Target, a Rhodococcus short-chain dehydrogenase/reductase (SDR): MSSLPDADVEALTVKAARVHRSLSQLRGRATSRDGDVTIEVSIDGRITKMVVLQGFSRTSPDAVAVVIARTHSEALADAEAAASEVRRELTQDYRVARIVDRIAAEGPSLHVDNNWTNDRKSIYDKW

Starting nanobody, numbered sequentially: QVQLVETGGGLVQPGGSLRLSCTASGFTSVISSDYWVRQAPGKGLEWLSEIMVLLGTTSYADSVKGRFTISRDNAKNTLYLQMNSLQPDDTAVYFCAKGKYFAAPHPGGLDYWGQGTQVTVSS

Co-folded model of the target and the binder:
Amino acid sequence: MSSLPDADVEALTVKAARVHRSLSQLRGRATSRDGDVTIEVSIDGRITKMVVLQGFSRTSPDAVAVVIARTHSEALADAEAAASEVRRELTQDYRVARIVDRIAAEGPSLHVDNNWTNDRKSIYDKW
Amino acid sequence: QVQLVETGGGLVQPGGSLRLSCTASGFTSVISSDYWVRQAPGKGLEWLSEIMVLLGTTSYADSVKGRFTISRDNAKNTLYLQMNSLQPDDTAVYFCAKGKYFAAPHPGGLDYWGQGTQVTVSS
Repeated sequence: MSSLPDADVEALTVKAARVHRSLSQLRGRATSRDGDVTIEVSIDGRITKMVVLQGFSRTSPDAVAVVIARTHSEALADAEAAASEVRRELTQDYRVARIVDRIAAEGPSLHVDNNWTNDRKSIYDKW
Repeated sequence: QVQLVETGGGLVQPGGSLRLSCTASGFTSVISSDYWVRQAPGKGLEWLSEIMVLLGTTSYADSVKGRFTISRDNAKNTLYLQMNSLQPDDTAVYFCAKGKYFAAPHPGGLDYWGQGTQVTVSS
């Protein structure tokens, strides 16, 4: 008997819905070294807000591009760090391990965490 | 290494139905999600649907809500998209994808992609 009790399934479902909502609303943020550019991103890397101060307008176009790209990368890293914290709430729940054990009895290709491959591609690599 | 293969595309008349399948090889993390994404001719990628591996929780883009249903067979590591009430503007190449994170509504956050299957809705 490896079934979860009904109360555990309900509690885990509510928790998973809350974690999903938190990740969907999560933002990463970074500000450039000189403070001229601030970038906010969603978990999927889309820029959701950008603030550029007047002093930045005097920077050459090539220098502008470098600062923006660097600040965007830092915002992505901030979003990923925050997302990792939120995901641990699910992956460290003992009820998750019990569900994985049940699913693995049906098909052995499922794992709890930390087996993620490092051959991930970015949108920039794709194009 | 994870590989994804889509099947089930084809030509269908407006109002028709079609079911796409995506078989994955390799491991699956319980915190991952599976996605359907499409690309219409000359257009960008459009996220359509997500299913969490852990509990089967689903979400949909407004453009397909009520017409498309995502599902997953964990034993076969296979993802499905049931498409009903198809219209000509549903014509696209349909991709399955896997992301490191669930709740990644933009295609740029998806790590593994299939080669795509063509769906054409035409009279």

All structures and binding outcomes here are computer predictions, not measurements.

## I31F and Y101R

Problem: My budget covers only variants that improve binding. Does I31F with Y101R qualify?

Solution: It qualifies; predicted binding rises greatly, and this variant becomes the reference. The starting nanobody has no reliable placement on the target. Now Phe31 in CDR1 rests against the target's Thr91, Val96 and Val100, a largely nonpolar patch suited to an aromatic ring. Arg101 in CDR3 forms a salt bridge with target Glu80 and touches Trp116 and the like-charged Arg87. Neither substitution can be credited alone.

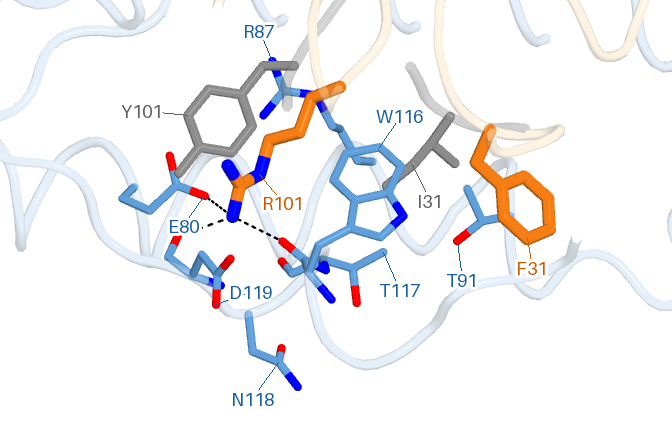
I31F and Y101R, with old side chains gray, new ones orange, and target residues including Glu80, Arg87 and Thr91 blue. Throughout, dashed lines are the polar contacts of just the one model drawn; the discussion ignores those that don't recur across predictions.

## K100Y and H106W

Problem: Would ordering K100Y with H106W give me a better binder?

Solution: No, it is predicted to be far worse. In the reference's CDR3, Lys100 pairs with target Asp119 and lies against Trp116, while His106 meets target Asp44 and Arg46. Neither replacement holds a steady contact, and the nanobody shifts. Large aromatics may suit these charged surroundings poorly.

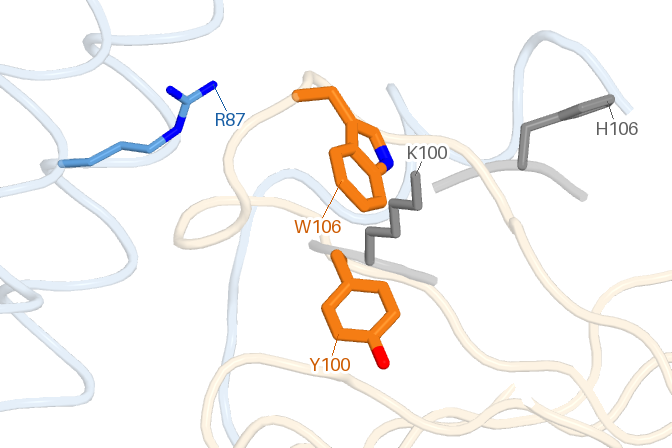
K100Y and H106W near target Arg87, with the old binder overlaid on the new pose.

## S29I

Problem: Could you say whether S29I is favorable for binding?

Solution: It is predicted to be unfavorable. Ser29 in CDR1 touches target Trp116; isoleucine keeps that contact and adds Asp113. Elsewhere, however, binder Met52 leaves target Leu90, binder Thr57 leaves target Thr13, and framework Asn74 loses its hydrogen bond to target Glu106. Accommodating the branched side chain may disturb the wider fit.

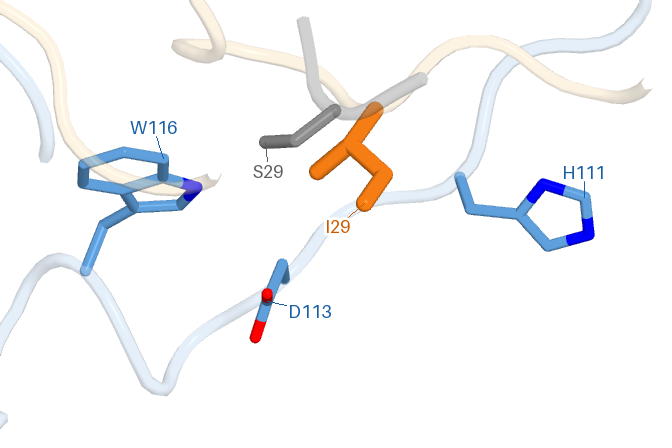
S29I beside target His111, Asp113 and Trp116.

## K100G and F102L

Problem: Assume K100G and F102L are introduced. Is binding predicted to drop?

Solution: Yes, it is predicted to drop steeply. Glycine gives up the lysine's contacts with target Asp119 and Trp116. Phe102 in CDR3 reaches target Val19, His20, Arg87 and Leu90, whereas leucine keeps only Leu90, and the nanobody moves. Shrinking both side chains probably leaves the loop poorly anchored.

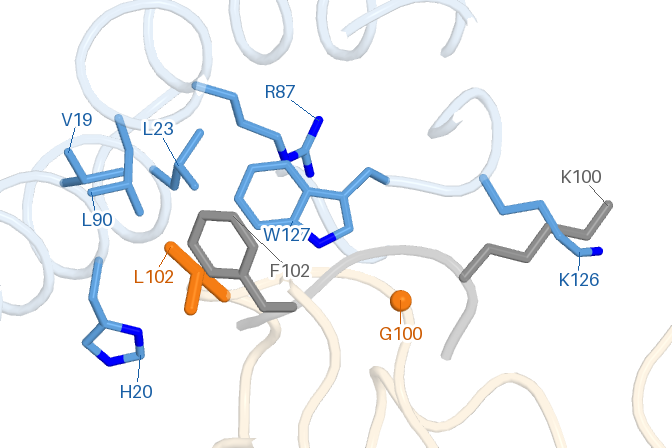
K100G and F102L with target Val19, His20, Arg87 and Leu90.

## V53A and H106D

Problem: Would you keep or drop the variant with V53A and H106D?

Solution: Drop it; predicted binding suffers badly, and no dependable pose remains. Val53 in CDR2 only grazes target Ile103 and Leu110, while binder His106 sits against target Asp44 and Arg46. An aspartate there might repel Asp44, but the two effects cannot be separated.

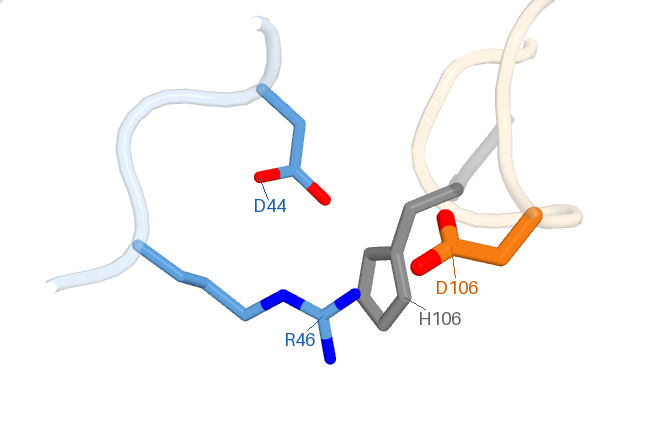
H106D beside target Asp44 and Arg46.

## F102L

Problem: Is binding preserved, improved or reduced following F102L alone?

Solution: Predicted binding is reduced. Binder Leu102 retains the backbone hydrogen bond to target Arg87 but loses the ring's packing against Val19, His20, Arg87 and Leu90. New contacts elsewhere, such as binder Leu55 with target Ile99, come alongside other losses. The broader phenylalanine seems to fill this helical site better.

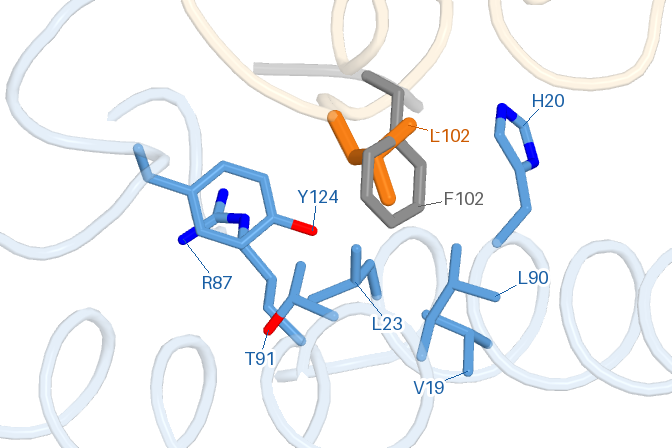
F102L among target Val19, His20, Arg87 and Leu90.

## K100N and F102L

Problem: I can only pay for improvements. Does K100N with F102L make the cut?

Solution: It doesn't; computed binding falls sharply, and the nanobody cannot be placed with confidence. Asparagine lacks the charge that pairs binder Lys100 with target Asp119, which plausibly compounds the loss of the Phe102 ring.

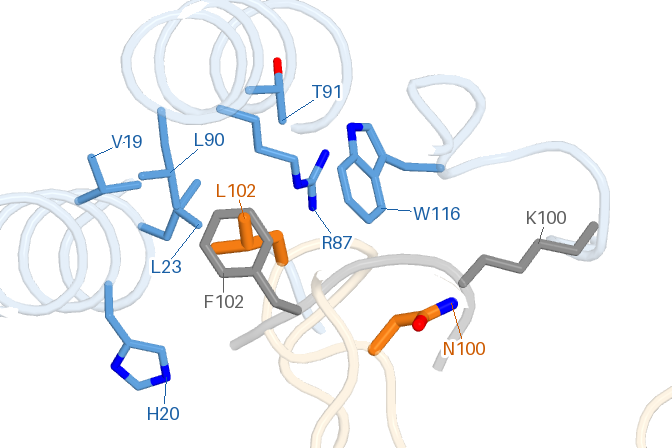
K100N and F102L with target His20, Arg87, Leu90 and Trp116.

## R101W

Problem: Would R101W give me a better binder than I have now?

Solution: No, expect a worse one. Binder Arg101 contacts target Glu80, Arg87 and Trp116; tryptophan trades all three for Leu90. The pose changes, and binder Phe31 parts from target Val100. The bulky double ring may be hard to fit here.

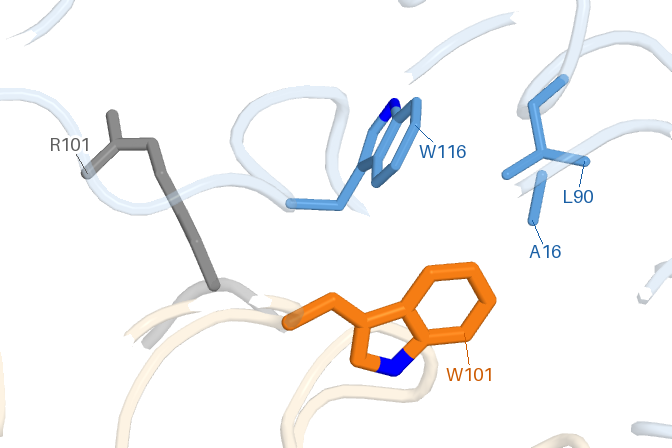
R101W with target Ala16, Leu90 and Trp116, the old binder overlaid on the new pose.

## T28M and K100Y

Problem: Is T28M together with K100Y a favorable change?

Solution: No, the prediction is strongly unfavorable. Thr28 in CDR1 makes backbone-to-backbone hydrogen bonds with target Ser109 and His111. Methionine still touches target Leu110 but loses the Ser109 bond as the nanobody shifts. Binder Tyr100 lacks the lysine's salt bridge and merely brushes target Trp116. The share due to T28M is unclear.

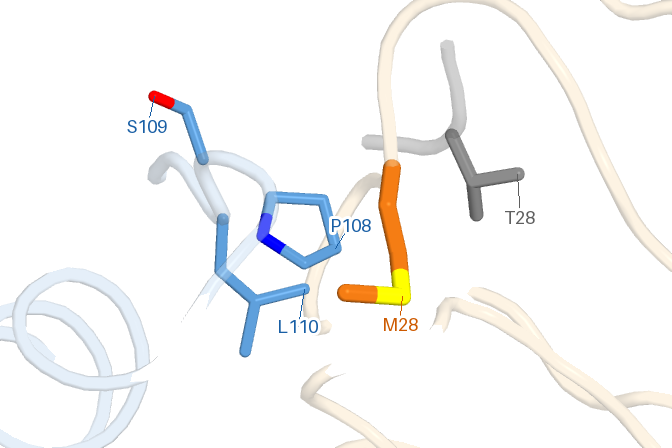
T28M beside target Pro108, Ser109 and Leu110.

## L55A

Problem: Suppose L55A is introduced. Is binding predicted to fall?

Solution: Yes, the predicted fall is large, and the pose becomes uncertain. Leu55 in CDR2 leans on target Leu12, a nonpolar contact that alanine is probably too short to make. That contact alone does not obviously explain so large an effect.

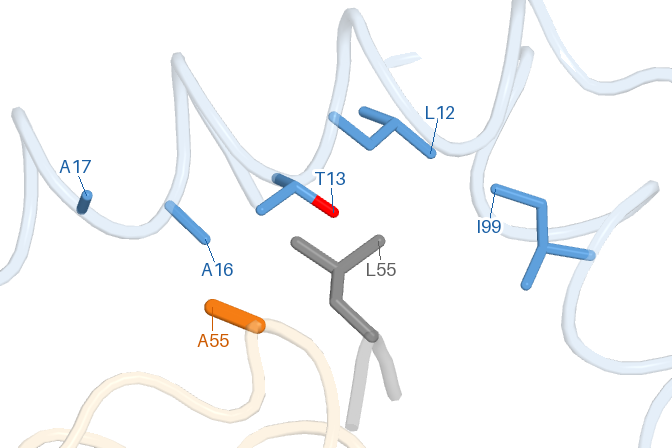
L55A near target Leu12, Thr13 and Ala16.

## L54W

Problem: Should I keep the L54W variant or drop it?

Solution: Drop it; modelled binding is far weaker, with no trustworthy placement. Leu54 in CDR2 nestles against target Val96, Ile99 and Val100. Tryptophan is also hydrophobic but much larger, so it may crowd this helix face.

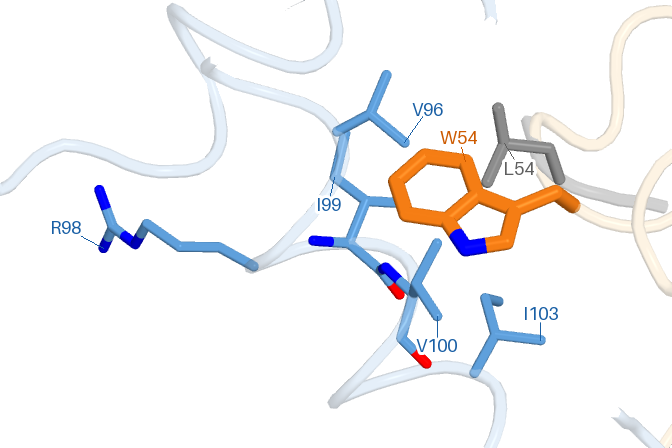
L54W near target Val96, Ile99 and Val100, with the variant overlaid on the reference pose.

## V30N

Problem: Does V30N preserve, improve or reduce binding?

Solution: It greatly reduces predicted binding and leaves the pose unresolved. Val30 in CDR1 sits among target Val100, Leu110 and Val112 while its backbone bonds to that of target His111. Asparagine would put a polar amide in this oily pocket, likely without hydrogen-bonding partners.

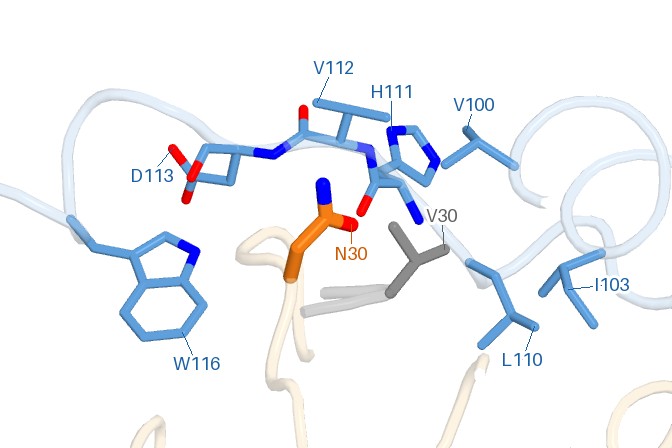
V30N near target Val100, Leu110 and Val112, with the variant overlaid on the reference pose.

## K100Y

Problem: If I fund only stronger binders, does K100Y alone qualify?

Solution: It doesn't; predicted binding goes far down. Tyrosine keeps the contact with target Trp116 but loses the salt bridge to Asp119. Binder Phe31, Glu50 and Met52 also let go of target Val100, His20 and Leu90, respectively. Packing at position 100 apparently cannot replace the flexible, charged lysine.

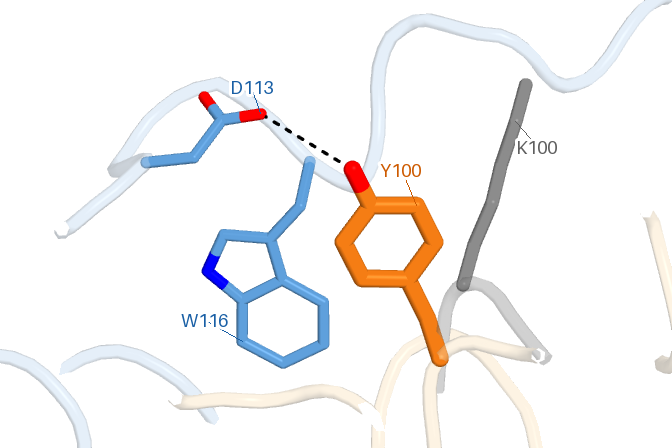
K100Y near target Asp113 and Trp116, with the old binder overlaid on the new pose.

## R101F

Problem: Would ordering R101F get me a better binder?

Solution: Yes, it is predicted to be better, and it becomes the reference. Phe101 gives up the arginine's contacts with target Glu80 and Trp116. It lies against target Arg87, Leu90 and Thr91, with a backbone hydrogen bond to Arg87. Binder Lys100 now pairs with Glu80, and binder Phe102 leaves target Arg87 and Leu90 and gains Ala16. Tryptophan also removes the like charge beside Arg87 yet fares worse, so the smaller ring's fit probably matters.

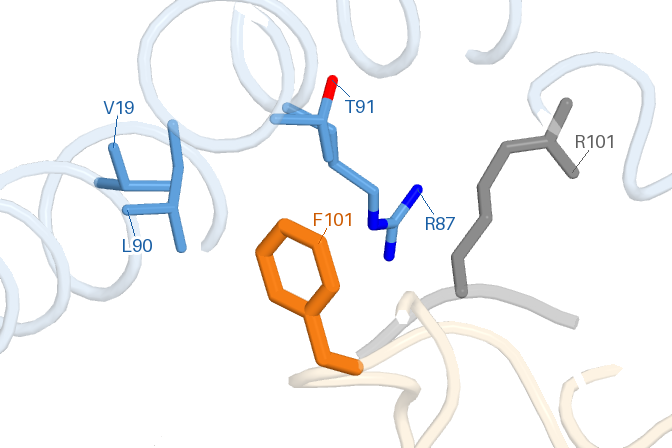
R101F with target Arg87, Leu90 and Thr91, the old binder overlaid on the new pose.

## K100G and F102L beside Phe101

Problem: With Phe101 in place, are K100G and F102L favorable?

Solution: No, they are predicted to be highly unfavorable. Glycine forfeits the lysine's contacts with target Glu80, Arg87 and Thr117 and only skims Trp116. Binder Leu102 still reaches target His20 and Leu23, exchanging Ala16 for Val19, but binder Phe101 loses its hold on Arg87. Its neighbors may help position it.

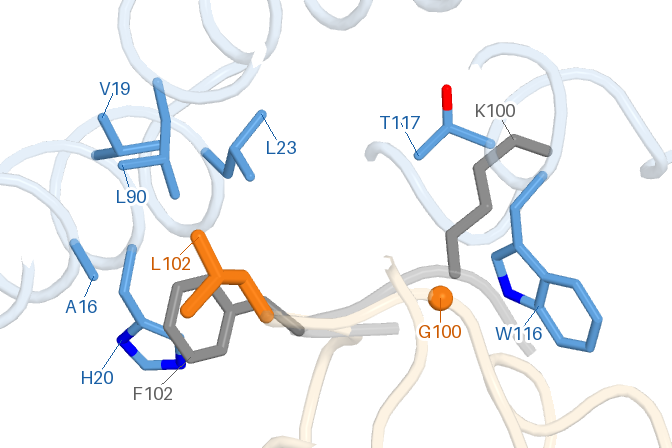
K100G and F102L with target His20, Leu23, Trp116 and Thr117.

## What the predictions favor

The best variant carries I31F and Y101F relative to the start and ranks far above it, with a moderately confident predicted interface.

Its sequence: QVQLVETGGGLVQPGGSLRLSCTASGFTSVFSSDYWVRQAPGKGLEWLSEIMVLLGTTSYADSVKGRFTISRDNAKNTLYLQMNSLQPDDTAVYFCAKGKFFAAPHPGGLDYWGQGTQVTVSS

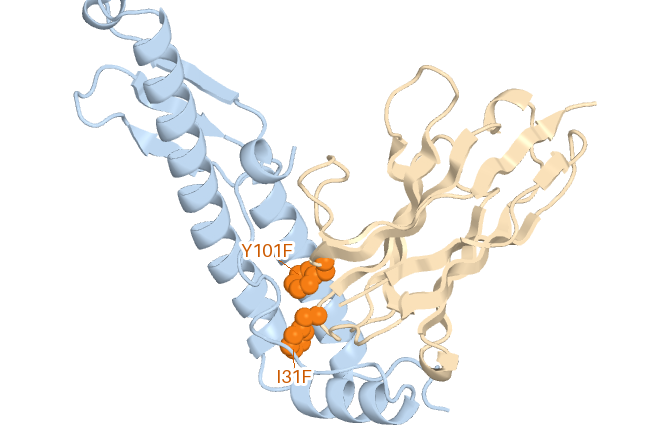
The final complex, with the target pale blue, the binder pale orange, and the I31F and Y101F side chains as orange spheres.

In CDR1, the predictions favor nonpolar Val30 and Phe31 around target Val100, a small Ser29, and backbone pairing of Thr28 and Val30 with the target's Ser109–His111 stretch. In CDR2, they favor medium-sized hydrophobic side chains: Leu54 against target Val96 and Ile99, and Leu55 against target Leu12.

In CDR3, they favor a positive Lys100 within reach of a target carboxylate, followed by two phenylalanines: Phe101 against target Arg87, Leu90 and Thr91, and Phe102 against target Ala16, His20 and Leu23.

They argue against isoleucine at binder position 29, asparagine at 30, tryptophan at 54 or 101, shrinking Leu55 or Phe102, and removing the charge of Lys100. Binder Thr28, Val53 and His106 change only alongside other substitutions, so their own side-chain preferences remain open.